Editing a minibinder against 4a-hydroxytetrahydrobiopterin dehydratase

The surface covered by the binder in this study consisted of a helix, a neighboring strand and adjoining loops of 4a-hydroxytetrahydrobiopterin dehydratase from Deinococcus. Nothing here was measured; all structures and outcomes were computed.

Target sequence: MSYHPYDPRMGHDPSRKLTDGDVQDLKPEGWWGNDGQLSRDFEFGNYLEGVEFARRVALLAEEAGHHPELLVRYRRVRVRYFTYDAGGVTLADIAGARAVNQLWEELRGGGEAQA

Starting sequence of the 66-residue minibinder: GLEVPPEKLNSLFFLLMEIYRKHPEEKEKLPDNHPPFRLVREGGRFIVYPSDVAGMKEIVRKFLAQ

Each variant was made from, and compared with, the best design so far, called the parent sequence. The starting design could not be placed reliably on the target, so its contacts were unknown.

The first variant changed proline 36 to isoleucine, arginine 41 to lysine and phenylalanine 46 to proline in the binder's strands. Relative to the parent sequence, these edits lowered predicted affinity. Placement remained uncertain, leaving no contacts to explain the loss.

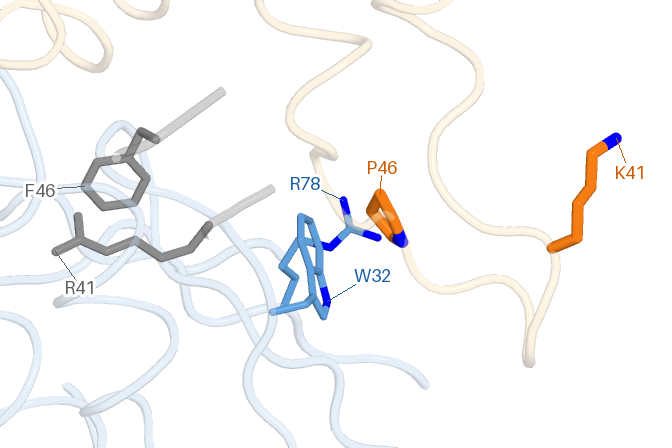
Arginine 41 to lysine and phenylalanine 46 to proline, with the old binder overlaid on the new placement, old side chains gray, new ones orange, and target Trp32 and Arg78 blue. Here and below, any dashes link polar atoms that lie close in one sampled model; the description keeps to bonds found in a majority of the models.

Asparagine 10 to glutamine and tyrosine 20 to leucine, in the first helix, were combined with arginine 41 to histidine. The result was predicted to be a poorer binder. It too lacked a dependable placement, and no single edit could be blamed.

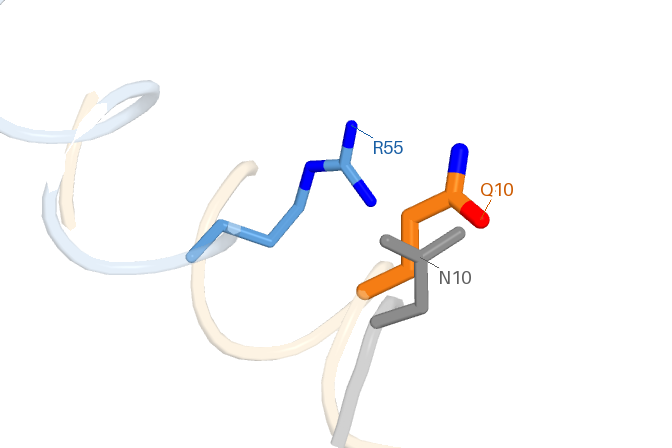
Asparagine 10 to glutamine, with target Arg55.

Next came phenylalanine 14 to tyrosine in the first helix, lysine 27 to phenylalanine in the second helix and phenylalanine 46 to leucine in the second strand. The computed outcome was a large improvement, and this variant became the parent sequence. The binder now had a defined position, with Tyr14 against target Arg55, Phe27 against target Tyr47 and Tyr74, and Leu46 against target His67. An aromatic ring plausibly suited the two tyrosines better than a charged lysine, although the edits were not tested separately.

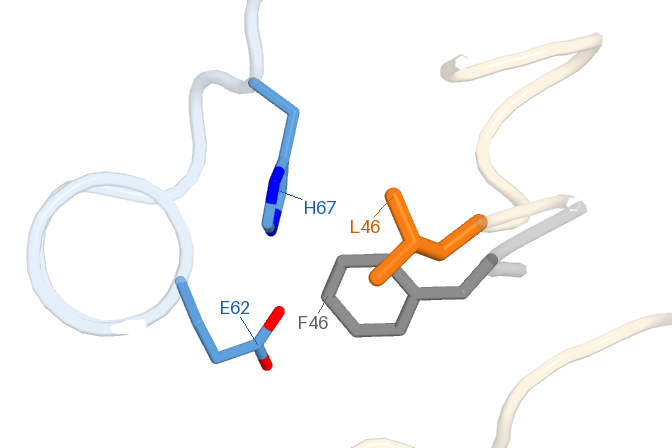
Phenylalanine 46 to leucine, with target Glu62 and His67.

The following variant changed asparagine 10 to isoleucine, phenylalanine 37 to tyrosine and methionine 56 to tyrosine. Asn10 had hydrogen-bonded to target Arg55 and touched Leu59. Phe37, in the first strand, had rested on target Val51 and Val72, pairing backbones with the latter, while Met56 in the third helix had grazed target Tyr47. This form was predicted to grip far less tightly. Its placement became uncertain, perhaps because a hydrogen bond was removed or a hydroxyl was forced among valines.

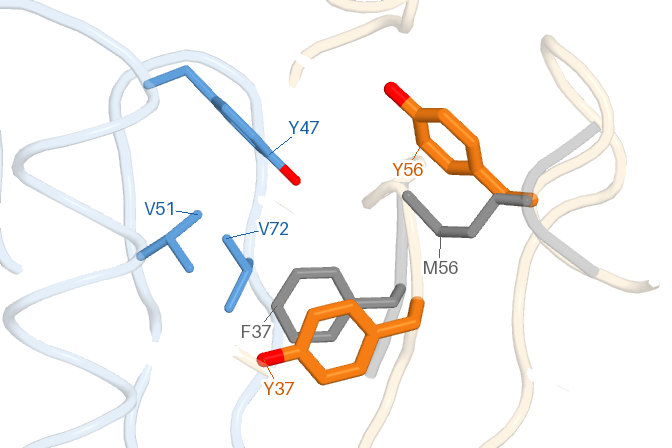
Phenylalanine 37 to tyrosine and methionine 56 to tyrosine, overlaid on the earlier placement, with target Tyr47, Val51 and Val72.

Tyrosine 20 to aspartate replaced a ring lying against target Tyr47 and Leu48. Compared with the parent sequence, the edit sharply lowered predicted affinity. No reliable complex emerged; a short, charged side chain probably covered these hydrophobic residues poorly.

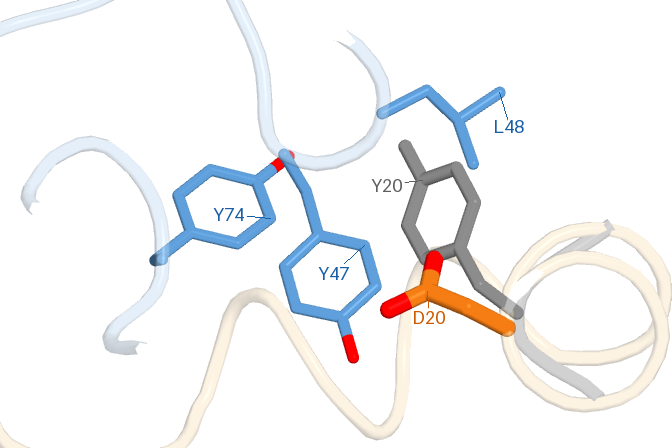
Tyrosine 20 to aspartate, overlaid on the earlier placement, with target Tyr47, Leu48 and Tyr74.

Tyrosine 20 to leucine put an aliphatic group in place of the same ring. The variant was expected to be a much poorer binder, and its position was unresolved. Hydrophobicity alone thus seemed insufficient, suggesting that tyrosine's reach, flat ring or hydroxyl mattered.

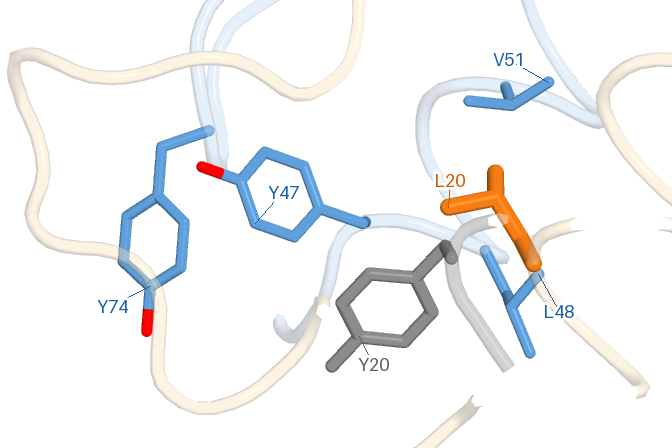
Tyrosine 20 to leucine, with target Tyr47, Leu48, Val51 and Tyr74.

Arginine 21 to methionine, phenylalanine 37 to tyrosine and arginine 41 to threonine were made together. The old residues had touched target Leu48, the Val51 and Val72 pair, and His67, respectively. The modelled outcome was a large loss, with no trustworthy contacts. Both variants containing binder Tyr37 had now fared badly, which cast suspicion on its hydroxyl without isolating it.

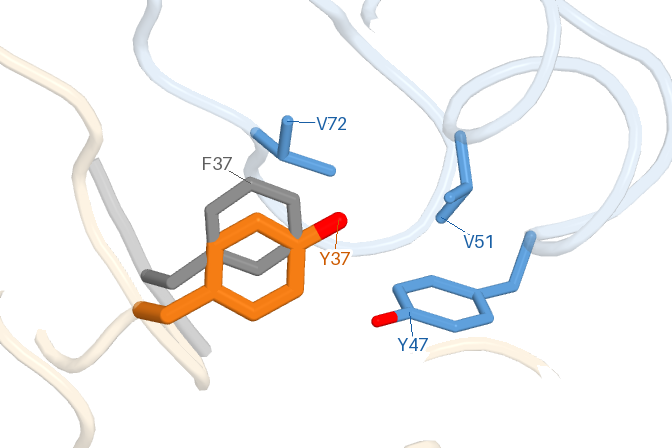
Phenylalanine 37 to tyrosine, with target Tyr47, Val51 and Val72.

Glutamate 28 to phenylalanine altered a second-helix residue that leaned on target Tyr74. This form was predicted to hold the target much less tightly. The new ring only brushed Tyr74, binder Pro36 lost contact with target Arg73, and binder Phe37 lost its backbone hydrogen bond to target Val72. The bulky ring may have displaced the nearby strand.

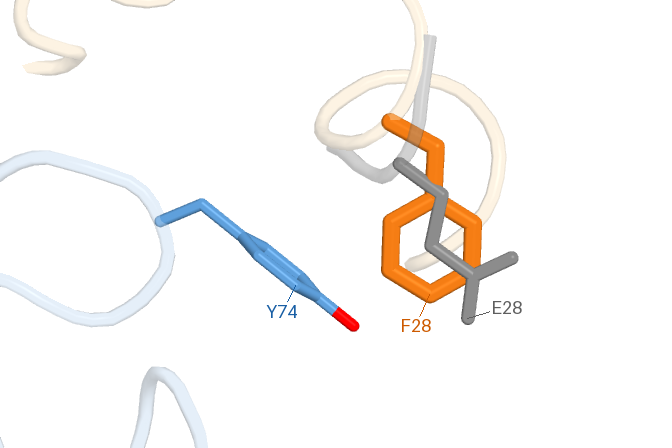
Glutamate 28 to phenylalanine, with target Tyr74.

Methionine 17 to tryptophan enlarged a first-helix side chain nestled among target Leu48, Val51 and Glu52. Predicted affinity fell far below that of the parent sequence. The binder could no longer be positioned reliably, possibly because a rigid indole did not fit where flexible methionine had.

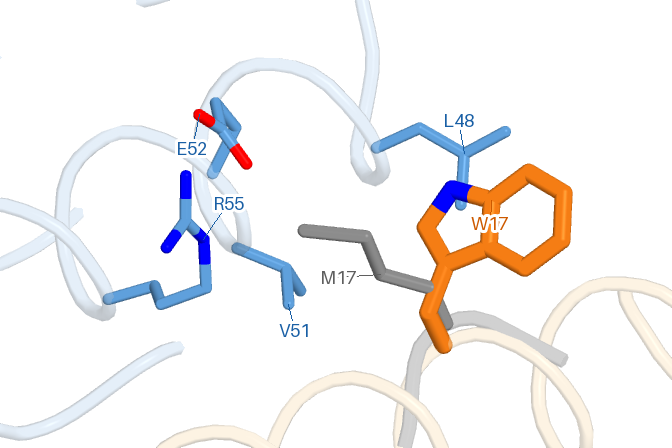
Methionine 17 to tryptophan, with target Leu48, Val51, Glu52 and Arg55.

Leucine 9 to phenylalanine, in the first helix, accompanied two loop edits, aspartate 32 to glycine and asparagine 33 to glutamine. Leu9 had contacted target Ala58 and Leu59, and the Asp32 backbone had hydrogen-bonded to target Arg73, which binder Asn33 only grazed. The prediction was a far poorer binder with no settled placement. Crowding at the helix or a looser loop could have been responsible.

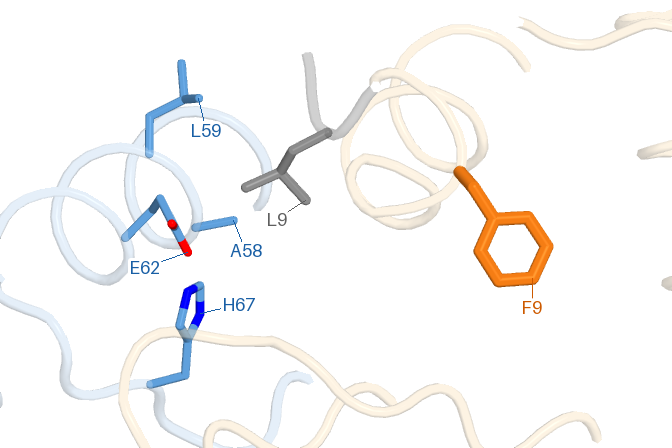
Leucine 9 to phenylalanine, overlaid on the earlier placement, with target Ala58, Leu59, Glu62 and His67.

Leucine 39 to glutamate changed a first-strand residue that lay against target Leu70 and paired with its backbone. The computed effect on engagement was a large loss. The complex became ill defined, plausibly reflecting the cost of burying a carboxylate beside a leucine.

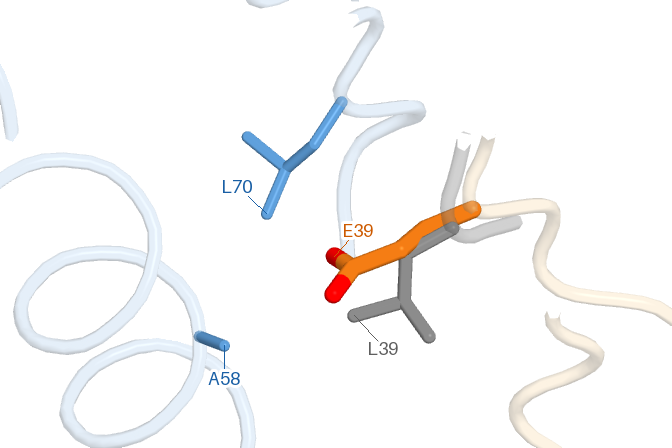
Leucine 39 to glutamate, overlaid on the earlier placement, with target Ala58 and Leu70.

Proline 35 to valine changed the loop residue just before that strand, which had touched target Arg73. The valine form was predicted to grip far more tightly and became the parent sequence. Val35 reached target Leu71 as well as Arg73, while binder Arg38 gave up its Leu71 contact. Valine's branched, hydrophobic side chain and preference for an extended backbone probably suited the target strand.

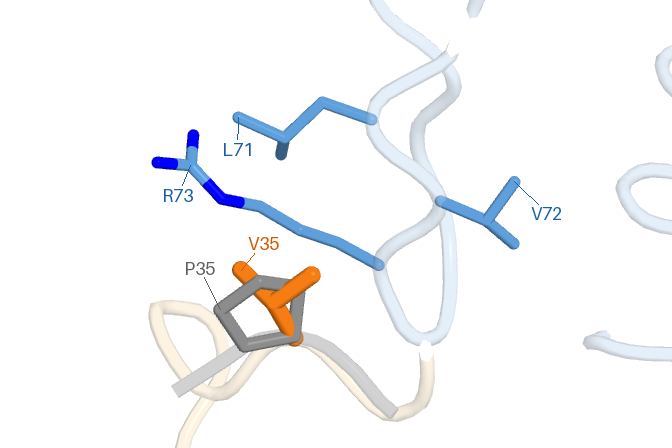
Proline 35 to valine, with target Leu71, Val72 and Arg73.

Leucine 39 to valine shortened the side chain facing target Leu70. Against the new parent sequence, it lowered predicted affinity. Both the packing and the backbone bond survived, and binder Arg38 regained target Leu71, so the contacts did not explain the loss. Valine may have filled the space less completely.

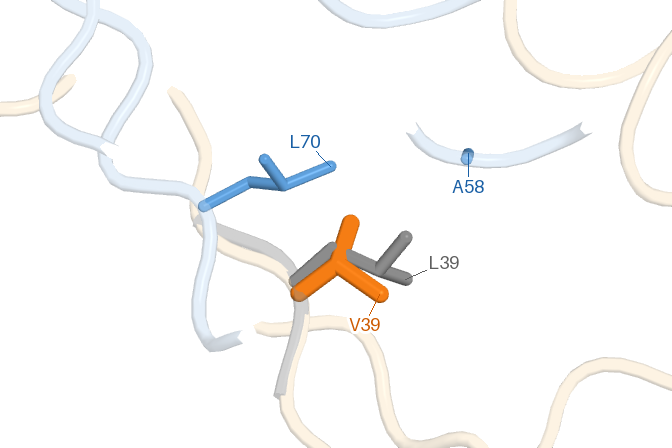
Leucine 39 to valine, with target Ala58 and Leu70.

Histidine 34 to glutamate altered a loop residue in marginal contact with target Arg73 and Tyr74. Predicted binding was about on par with the parent sequence, which was retained. Glu34 merely skimmed target Arg73, and binder Arg38 again reached target Leu71. Position 34 seemed too peripheral for the charge to matter.

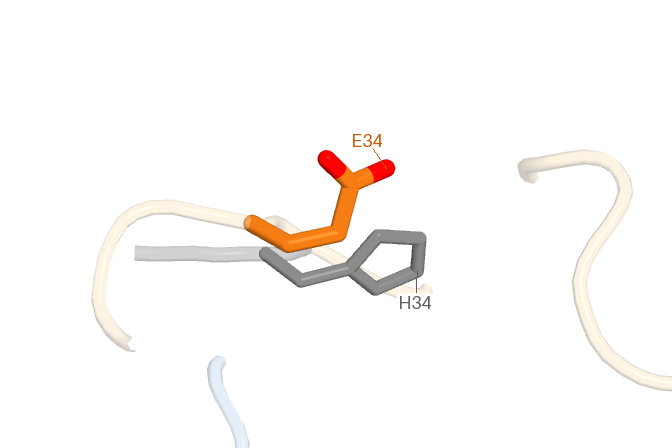
Histidine 34 to glutamate, with no target residue near enough to be drawn.

Three consecutive strand residues were then changed: phenylalanine 37 to tryptophan, arginine 38 to phenylalanine and leucine 39 to lysine. They had respectively contacted target Val51 and Val72, formed a salt bridge with Glu69, and paired with Leu70. The modelled outcome was a large loss. Trp37 left target Val51 for Arg73 and Tyr74, and both it and Phe38 made backbone bonds to target Val72. Lys39 took over the salt bridge but abandoned target Leu70. Neighboring contacts also changed, including the loss of binder Val35 from target Leu71, suggesting that the strand had shifted into a poorer fit.

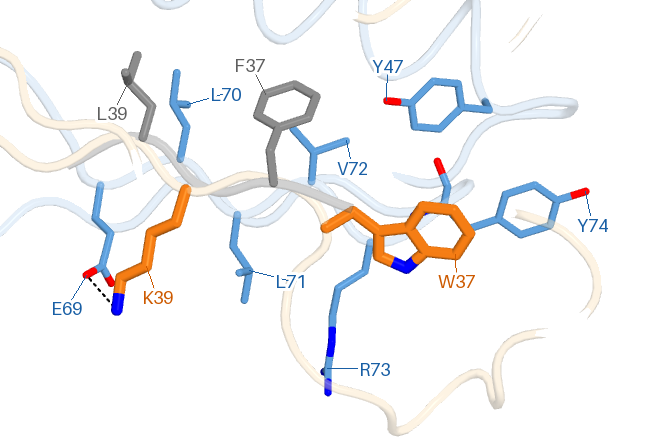
Phenylalanine 37 to tryptophan and leucine 39 to lysine, with target Tyr47 and Glu69 through Tyr74.

Methionine 17 to asparagine put a small polar group where methionine had met target Leu48, Val51 and Glu52. This form was expected to grip less tightly. Asn17 kept only Leu48, and a new contact between binder Phe13 and target Val51 apparently did not make up for the lost coverage.

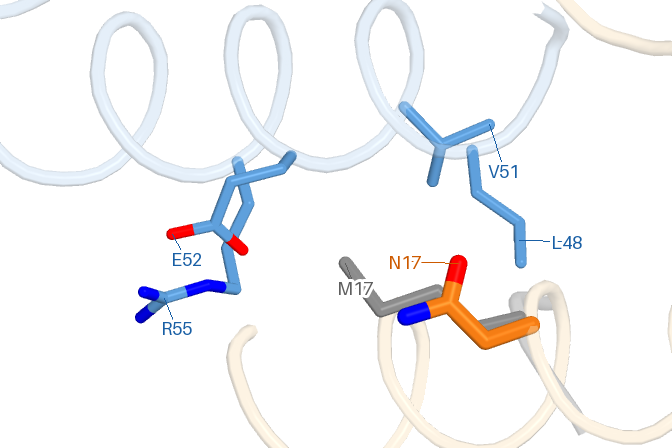
Methionine 17 to asparagine, with target Leu48, Val51, Glu52 and Arg55.

Proline 36 to isoleucine replaced a first-strand residue resting on target Tyr47 and Arg73. It raised predicted affinity above that of the parent sequence and was carried forward. Ile36 kept both contacts, added target Tyr74 and formed a backbone hydrogen bond with target Val72, probably aided by the amide hydrogen that proline lacks. The backbones of binder Leu16 and Asn33 gained bonds to target Tyr47 and Arg73, respectively, and binder Phe37 reached Tyr47. The same edit had appeared in the first variant, where its companions or the different background may have masked any benefit.

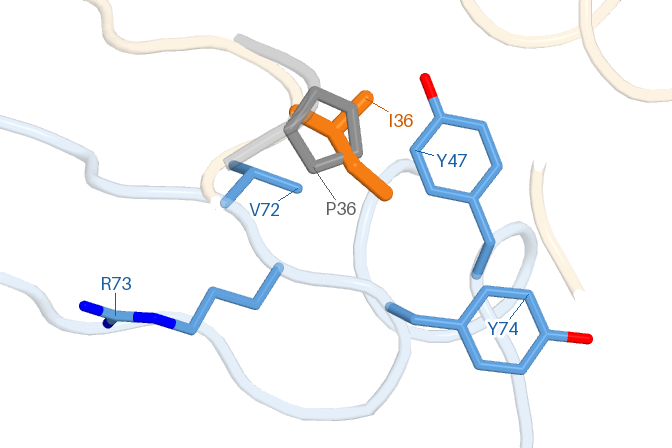
Proline 36 to isoleucine, with target Tyr47, Val72, Arg73 and Tyr74.

Glutamate 28 to isoleucine revisited the contact with target Tyr74. The variant was predicted to bind about as well as the parent sequence and was not kept. Ile28 preserved the contact, suggesting that the charge was dispensable and that phenylalanine's difficulty had been size or shape.

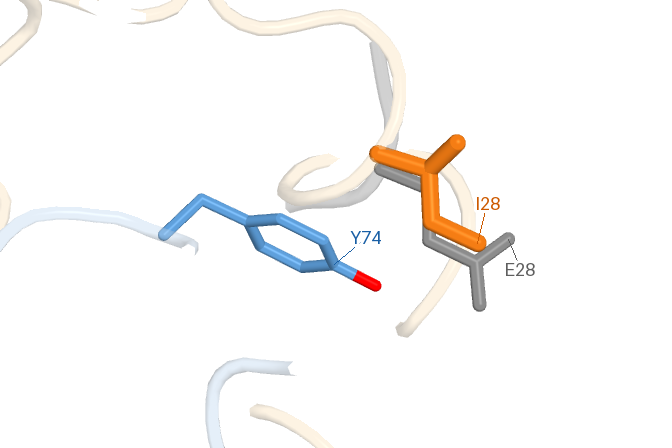
Glutamate 28 to isoleucine, with target Tyr74.

Leucine 39 to phenylalanine enlarged the residue paired with target Leu70. Computed engagement was essentially unchanged, and leucine stayed. Phe39 maintained the packing and backbone bond, consistent with a site that accepted hydrophobic side chains larger than valine.

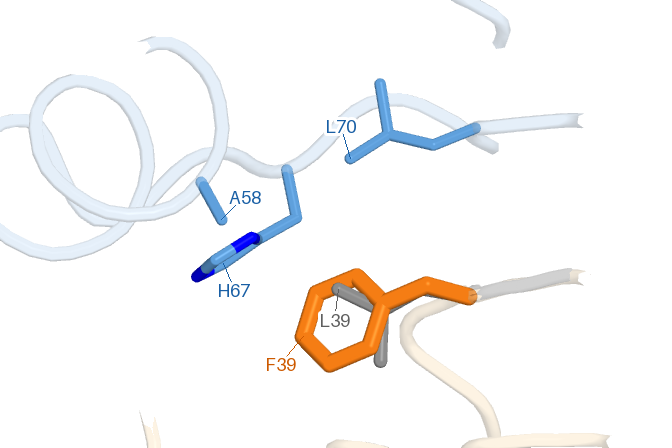
Leucine 39 to phenylalanine, with target Ala58, His67 and Leu70.

The best design carried Tyr14, Phe27, Val35, Ile36 and Leu46 and was predicted to bind far better than the starting design, with a confidently modelled interface.

Final sequence: GLEVPPEKLNSLFYLLMEIYRKHPEEFEKLPDNHVIFRLVREGGRLIVYPSDVAGMKEIVRKFLAQ

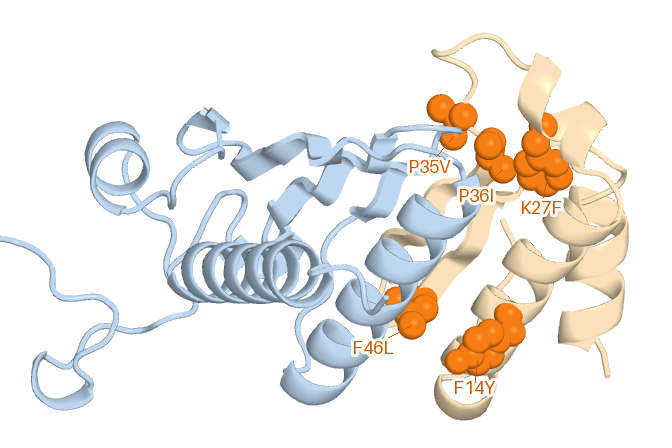
The final complex, with the target pale blue, the binder pale orange and side chains that differ from the start as orange spheres.

The predictions favored a binder that laid a helix against the target's helix and paired a strand with target Leu70 and Val72. On the binder's helix, they preferred flexible methionine at 17 and tyrosine at 20, covering target Tyr47, Leu48 and Val51, while binder Leu9, Asn10 and Phe13 extended the interface toward target Leu59. Binder Tyr14, Phe27 and Leu46 were supported only as a group. Leading into and along the strand, the preferred pattern was branched hydrophobic residues in place of proline at 35 and 36, phenylalanine at 37, arginine at 38 opposite target Glu69, and leucine or phenylalanine at 39. Position 34 tolerated glutamate, and 28 accepted glutamate or isoleucine. The predictions disfavored bulky rings at 17 and 28, a short polar residue at 17, loss of the tyrosine at 20, and a charged or shortened side chain at 39.